An arginine stood out at this site on a DUF1937 family protein from an unclassified Bradyrhizobium: both main helices of the 75-residue starting minibinder lay against it. All structures and effects on binding here came from computation, with no experiment behind them.

Target: MIDNVYSKAVIVYLAGPYSNDAPKNPSKRSSVEKRLARFNAITEAARQLIEQGNIVYSPLTMTHPIDIRMKHDPGSAFWVAFDEAFMAHCSRLIVLRLPGWDASSGVSKEIDFFGKRGILPEWSDPANFGINEDSAEFAAAFD

Starting binder: MSRKAKLYIQLLENYAAEILKELDALKKSKDPEKRKEIIDDIEELAEYKAKKFAKFLEHIEEHGDDDDDDDDILN

Predicted starting complex, target first:
């Protein structure tokens, strides 16, 4: 009766690496710095995509500020389940290829989740957003 | 506040948050080997937080804590 009046919004899920849980994750110090840099980078990409007219869910943008306010680490399984609830409502997947994206278990799980729904990743590079993860400006912010 | 100063403050906050999580894990841990790992992690985090705070102070001394930044623009 009313279904054709309202269509489901196209929601972009913006994925990127956050914390590596592989054996090559070097130290808690390095992990802190990587997580913050990745949060800032993906949030800038999210800002630009939103200003271009997209409806974007950026899980790292939402969860990082909350995670740093938590007194206890809820564990990776908690965040996986949290994010899966949002992924179910997204119809596009953009993967921002920040350094470490291809070794990220989180990104791999997200690609698999969308793949089971017939949704392939749209690949994007940091340069598309003016983000230079190796630039002196980005690195100098933490030196 | 300058963009770089804001980034240093973010970093210091993130170090502090991680130290608090590690202290919580230490309170709950009984395994001697895991406890040693947590203590070593806390020592490293505290050392590097102090180093980053020193860098933040150097930045302020050289450039001031300038409020003439574009807070409404992140590119």
């Amino acid at each position: 009766m009313i279904d054709n009046v309202y269509s489901k919004a196209v929601i972009v899920y913006l994925a990127g690496p956050y914390s590596n849980d592989a054996p090559k994750n070097p130290s808690k110090r390095s992990s802190v710095e990587k997580r913050l840099a990745r949060f800032n980078a993906i949030t800038e990409a999210a800002r630009q995509l939103i200003e271009q007219g997209n409806i974007v869910y950026s899980p790292l943008t939402m969860t990082h500020p909350i995670d740093i306010r938590m007194k206890h680490d809820p564990g990776s399984a908690f965040w996986v389940a949290f994010d899966e609830a949002f992924m179910a409502h997204c119809s596009r997947l953009i993967v921002l290829r920040l350094p470490g994206w291809d070794a990220s278990s989180g990104v791999s799980k997200e690609i698999d989740f969308f793949g089971k729904r017939g949704i392939l990743p749209e690949w994007s590079d940091p340069a598309n957003f003016g983000i230079n993860e190796d630039s002196a400006e980005f690195a100098a912010a933490f030196d | 506040m300058s963009r770089k100063a804001k980034l240093y403050i973010q970093l210091l906050e993130n170090y502090a948050a991680e130290i608090l999580k590690e202290l919580d894990a230490l309170k709950k841990s009984k395994d001697p080997e895991k406890r040693k790992e947590i203590i070593d992690d806390i020592e490293e985090l505290a050392e590097y937080k102090a180093k980053k705070f020193a860098k933040f102070l150097e930045h302020i001394e050289e450039h001031g804590d300038d409020d003439d930044d574009d807070d409404d623009i992140l590119n």

That arginine was the target's Arg29. The binder's first helix also ran past the target's Val32, Leu36 and Ile68. Each mutant was built on the best design so far, the template. Below, substituted residues belong to the binder and their partners to the target.

The first mutant was E13V+N14S+K55Q+E58Q. Glu13 had rested on Ile68, Asn14 had touched Leu36 and hydrogen-bonded to His64, and the other two had no steady partner. When these went in, predicted binding improved, and this became the template. Val13 and Ser14 only grazed the target, but the binder's Leu7 gained the target's Glu137, and its Lys21 reached Lys71. Smaller side chains may have let the helix settle differently.

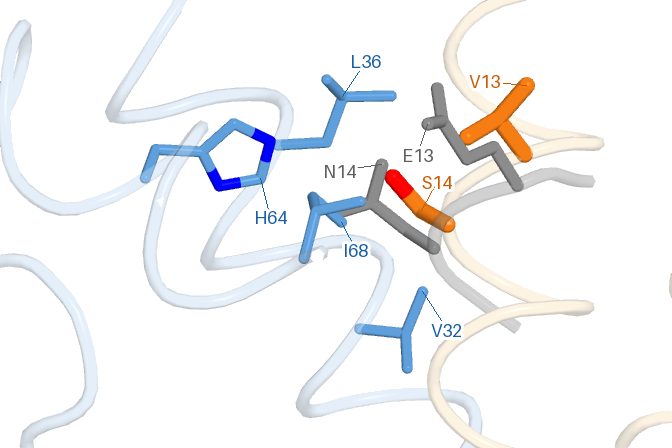
N14S and E13V beside target Val32, Leu36, His64 and Ile68, with old side chains gray, new ones orange and target residues blue. Here and below, any dashes link polar atoms that lie close in one sampled model; the discussion ignores those that don't recur across predictions.

S14F+A17R+E18D+E22D enlarged Ser14 and Ala17, both near Ile68, and shortened Glu18 and Glu22, salt-bridged to Arg35 and Lys28. Against the template, it computed as far worse. No reliable pose emerged; crowding and acids too short for their partners were plausible causes.

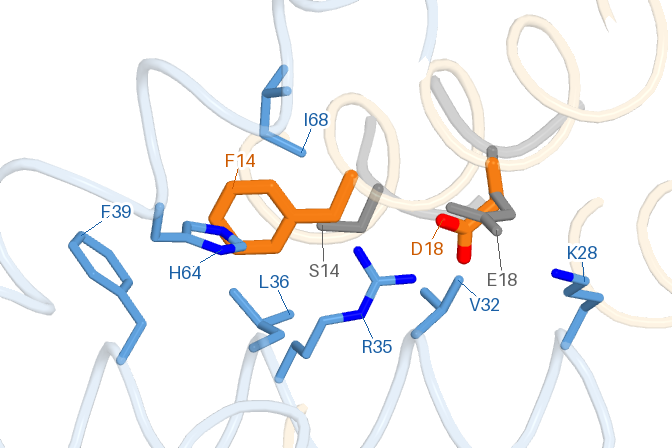
S14F and E18D overlaid on the template pose, near target Val32, Arg35, Leu36 and Ile68.

L7F+L11V+Y15W+Y48L changed Leu7 on Glu137, Leu11 on Leu36, Tyr15 on Val32 and Glu33, and Tyr48 on Arg29. With these introduced, predicted affinity fell sharply. The binder could not be placed confidently, perhaps partly because Tyr15's hydroxyl, a hydrogen-bond partner for Glu33, was gone.

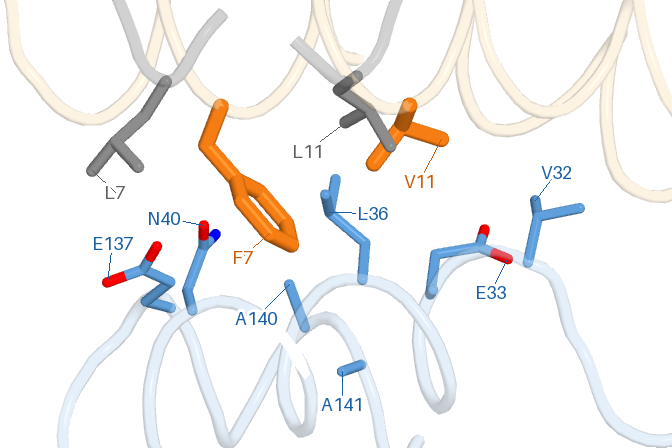
L7F and L11V with target Glu33, Leu36, Asn40 and Glu137.

S14T+A17G+D24T+D41E altered Ser14 and Ala17 by Ile68, Asp24 at the edge of Lys71, and Asp41 on Lys28. The takeaway was a large predicted loss. Docking was uncertain, but glycine and beta-branched threonine both suit helices poorly.

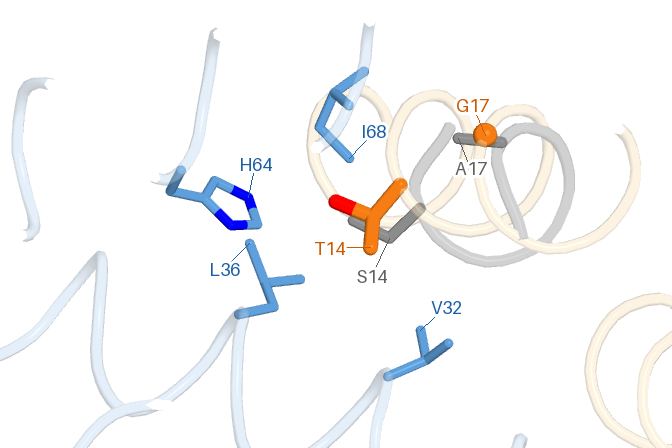
S14T and A17G on the template pose, facing target Val32, Leu36, His64 and Ile68.

V13E+A16G+A17G+Y48F replaced Val13 and Ala17 at Ile68, the noncontacting Ala16, and Tyr48 on Arg29. With all four present, the modelled hold loosened. Phe48 still lay on Arg29, while Gly17 barely reached Ile68. Adjacent glycines probably softened the helix, outweighing new polar contacts elsewhere.

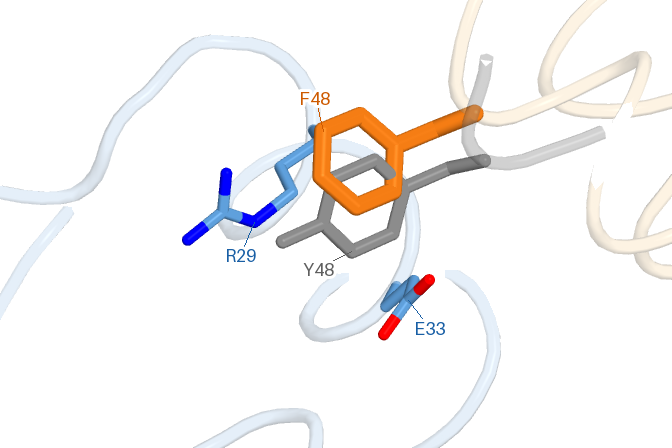
Y48F beside target Arg29 and Glu33.

L11A+D41Q+Y48N+L74R changed Leu11 on Leu36, Asp41 on Lys28, Tyr48 on Arg29 and Leu74, which brushed Ala136 and Glu137. Modelled with the target, this mutant seemed a far weaker binder. It found no convincing pose, possibly because both helices lost nonpolar surface.

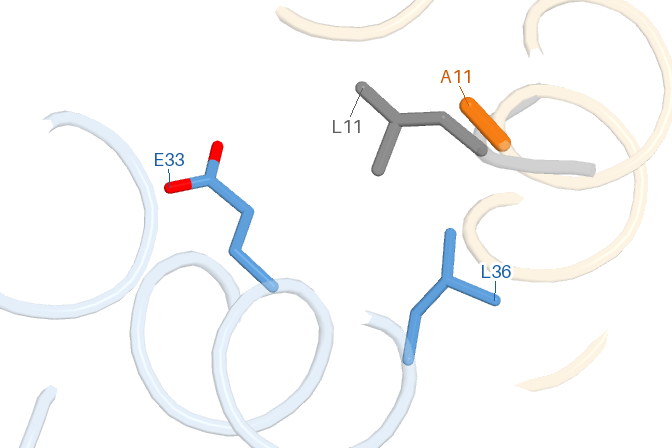
L11A superimposed on the template pose, with target Glu33 and Leu36.

L7A+Q10V+L11P+D41E replaced Leu7 on Glu137, Gln10 and Leu11 on Leu36, and Asp41 on Lys28. When it was modelled, binding weakened greatly. The pose was unresolved. Proline likely disrupted the helix, and valine could not reproduce Gln10's hydrogen bond to Asn40.

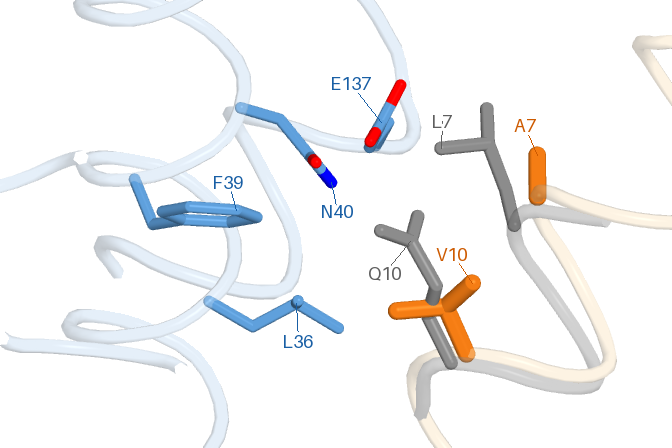
Q10V and L7A on the template pose, near target Leu36, Asn40 and Glu137.

L7R+E44Y+I73Q+N75F changed Leu7 on Glu137, Glu44 in its salt bridge with Arg29, the free Ile73, and Asn75, hydrogen-bonded to the Ala136 backbone. The computed comparison came out far worse. Arg7 formed no steady pair with Glu137, Phe75 lost its contact, and Tyr44 touched Arg29 without offering a charge. Those losses together could explain it.

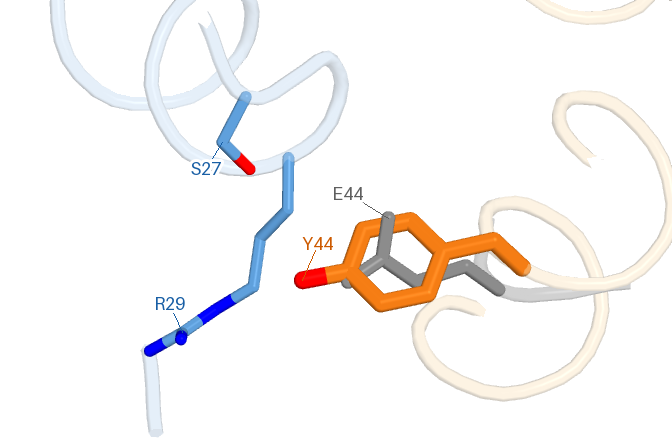
E44Y next to target Ser27 and Arg29.

S14N+A17G+Y48Q+I73V altered Ser14 and Ala17 by Ile68, Tyr48 on Arg29, and the free Ile73. Predicted affinity dropped steeply. No pose was trustworthy, though losing the alanine methyl and the ring over Arg29 may have contributed.

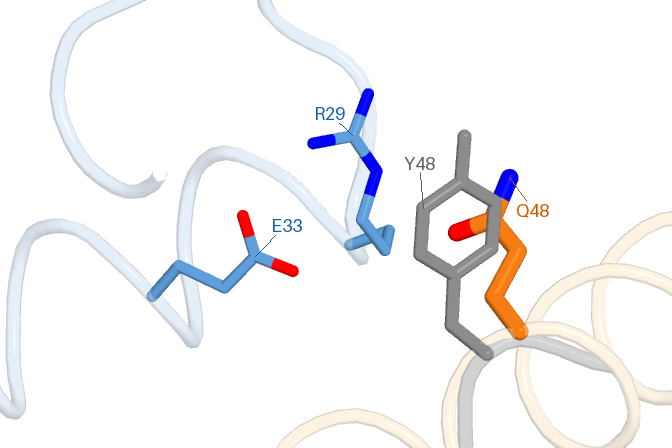
Y48Q overlaid on the template pose, by target Arg29 and Glu33.

L11I+S14E+K21L+E44N changed Leu11 and Ser14 near Leu36, plus Lys21 and Glu44, salt-bridged to Asp67 and Arg29. The upshot was much poorer predicted binding. The binder's position was uncertain; removing a charge pair from each helix was a likely factor.

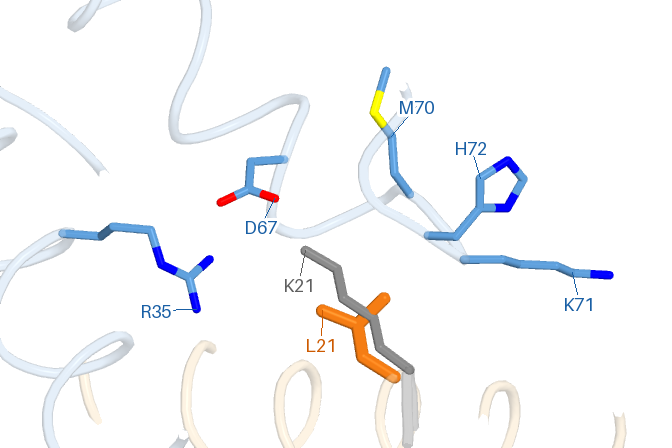
K21L on the template pose, among target Arg35, Asp67, Lys71 and His72.

L7W+L11Y+Y15F+D24F replaced Leu7 on Glu137, Leu11 on Leu36, Tyr15 on Val32 and Glu33, and Asp24 near Lys71. With these in place, the predicted grip slackened greatly. No dependable complex formed. The added rings may have been too bulky, and Phe15 could not hydrogen-bond to Glu33.

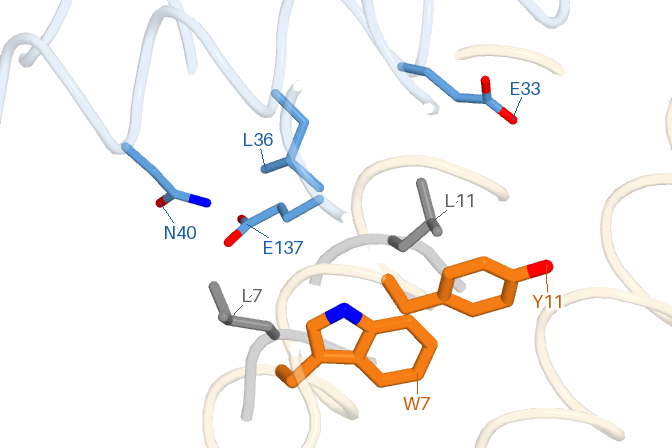
L7W and L11Y laid onto the template pose, near target Leu36, Asn40 and Glu137.

L11E+L45M+Y48H+I73V changed Leu11 on Leu36, Leu45 on Lys28 and Arg29, Tyr48 on Arg29, and the free Ile73. This mutant looked far weaker in the model. Its placement was unclear, but an acid beside nonpolar Leu36 and acidic Glu33 seemed a poor match.

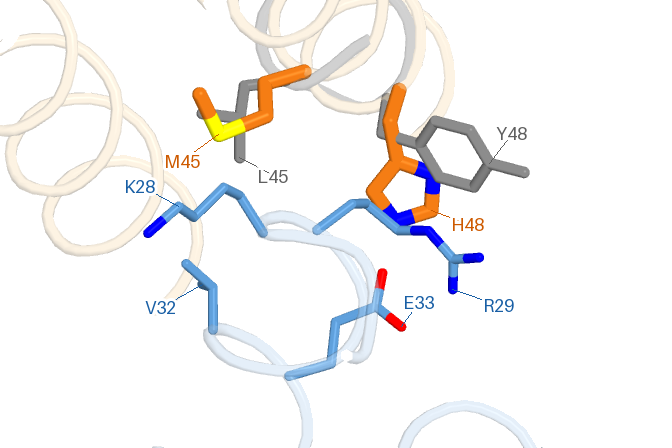
L45M and Y48H on the template pose, with target Lys28, Arg29 and Val32.

L11A+E44N+I73K+L74Y altered Leu11 on Leu36, Glu44 on Arg29, the free Ile73, and Leu74 near Glu137. Once these were introduced, predicted binding weakened severely. Ala11 scarcely reached Leu36, Asn44 left Arg29, and neither tail residue held the target. Thinner packing along both helices probably mattered.

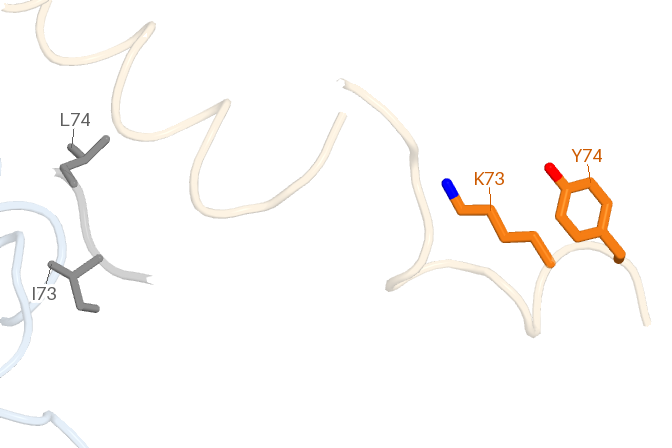
L74Y and I73K with the old binder laid onto the new pose and no target residue close enough to draw.

L7E+Y15H+E18D+L74F changed Leu7 and Leu74 by Glu137, Tyr15 on Val32 and Glu33, and Glu18 on Val32 and Arg35. Relative to the template, it was computed to be much worse. The pose was unsettled. Glu7 may have repelled Glu137, while His15 and Asp18 had less reach.

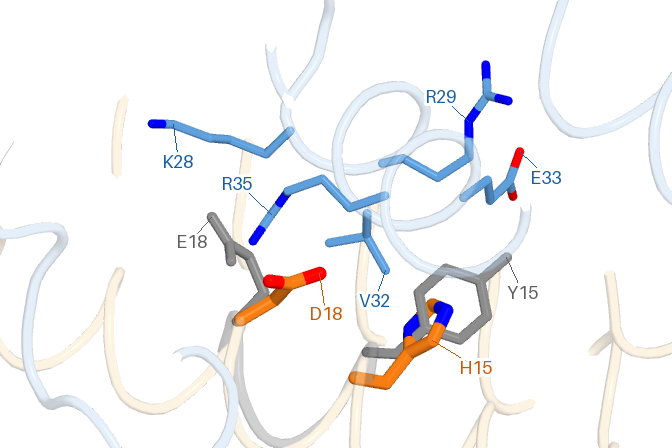
Y15H and E18D over the template pose, facing target Val32, Glu33 and Arg35.

L20V+L23K+Y48F+E61A replaced Tyr48 on Arg29 and three residues without steady partners. With these introduced, predicted affinity rose, making this the new template. Phe48 stayed on Arg29, suggesting the hydroxyl was dispensable, and Val20 grazed Lys71. The binder's Lys21 gained the target's His72 and moved away from the like charge of Arg35. That may have helped, although binder Glu44 lost its salt bridge and no single substitution could be credited.

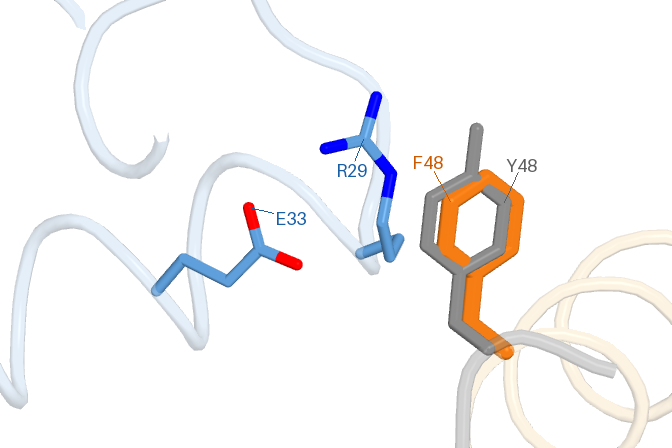
Y48F with target Arg29 and Glu33.

L7Y+Y15W+A17Y+D24W enlarged Leu7 on Glu137, Tyr15 on Arg29, Val32 and Glu33, Ala17 on Ile68, and Asp24 near Lys71 and His72. The verdict was a large predicted deterioration. The rings made contacts, including a Tyr17 hydrogen bond to Arg69, but the binder shifted. Trp15 made no hydrogen bond to Glu33, and binder Lys21 lost its salt bridge to Asp67. Bulk apparently displaced better interactions.

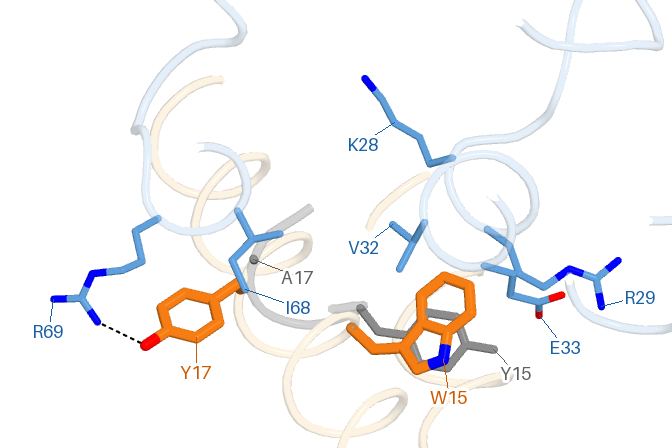
Y15W and A17Y against target Val32, Glu33, Ile68 and Arg69.

L7F+Y15N+A17G+E18P changed Leu7 on Glu137, Tyr15 on Arg29, Val32 and Glu33, Ala17 on Ile68, and Glu18 on Val32 and Arg35. With this set, the expected hold became far looser. No credible pose remained; consecutive glycine and proline probably broke the main binding helix.

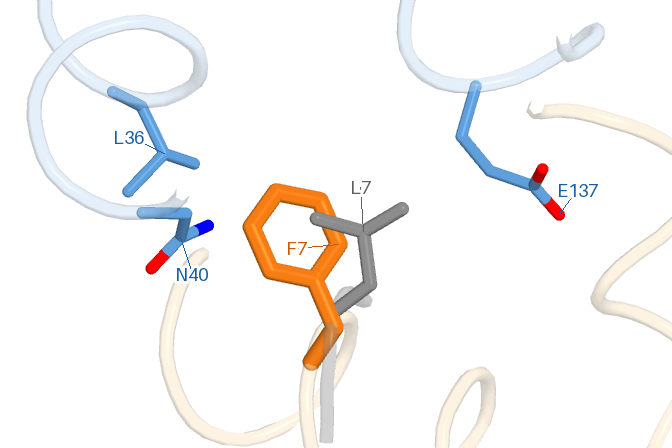
L7F on the template pose, beside target Leu36, Asn40 and Glu137.

S14K+A17L+E18K+E22R enlarged Ser14 and Ala17 by Ile68 and reversed the charges of Glu18 and Glu22, partners of Arg35 and Lys28. In the modelled complex, it appeared a much weaker binder. It could not be positioned reliably, consistent with positive charges meeting an already basic surface.

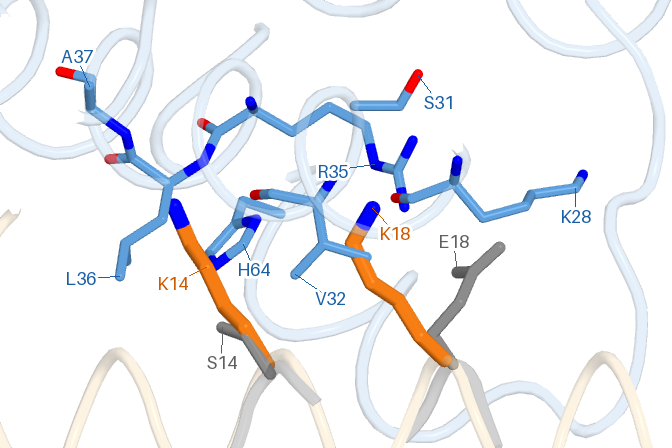
E18K and S14K overlaid on the template pose, near target Lys28, Val32, Arg35 and His64.

S14N+V20L+E44D+A61E changed Ser14 near Leu36 and His64, Val20 near Lys71, Glu44 on Arg29, and the free Ala61. When these went in, predicted binding weakened. Asn14 regained Leu36 and the His64 hydrogen bond, but Leu20 had no steady partner and Asp44 barely reached Arg29. The restored bond was apparently not enough, though the contacts did not single out a cause.

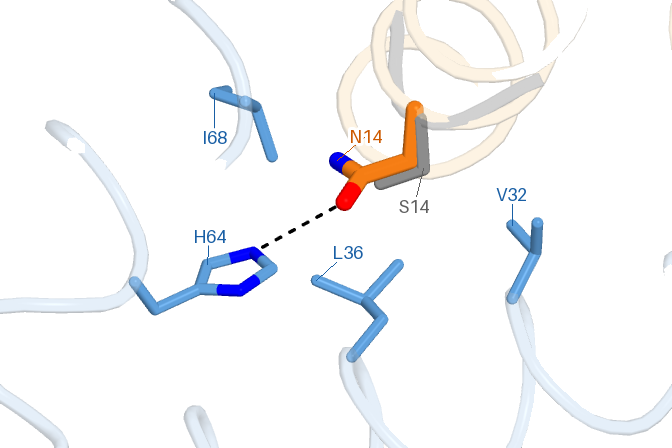
S14N among target Val32, Leu36, His64 and Ile68.

The best design overall carried E13V+N14S+K55Q+E58Q and L20V+L23K+Y48F+E61A. It was predicted to bind far better than the start, with a confidently modelled interface.

Final binder: MSRKAKLYIQLLVSYAAEIVKEKDALKKSKDPEKRKEIIDDIEELAEFKAKKFAQFLQHIAEHGDDDDDDDDILN

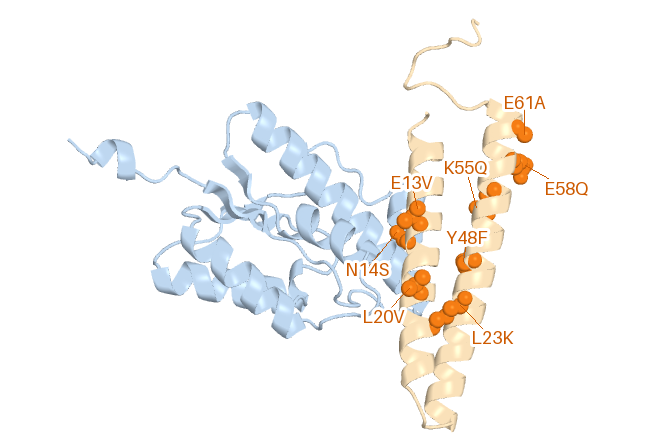
The whole final complex, with the target pale blue, the binder pale orange and side chains differing from the start as orange spheres.

Since substitutions always came in groups, preferences at single positions remained inferences. On the binder's first helix, the predictions favored leucines at 7 and 11 against the target's Glu137 and Leu36, Gln10 bonding to Asn40, and Tyr15 covering Val32 while bonding to Glu33. They favored small residues at 14 and 17, serine and alanine, beside the target's His64 and Ile68. Charges were best matched by binder Glu18, Glu22 and Lys21 opposite target Arg35, Lys28 and Asp67.

On the second helix, they favored Asp41, Glu44, Leu45 and a phenyl ring at 48 around the target's Lys28 and Arg29. They disfavored glycine or proline in the first helix, extra bulk along its binding face, and shortening, neutralizing or reversing the charged side chains that met the target.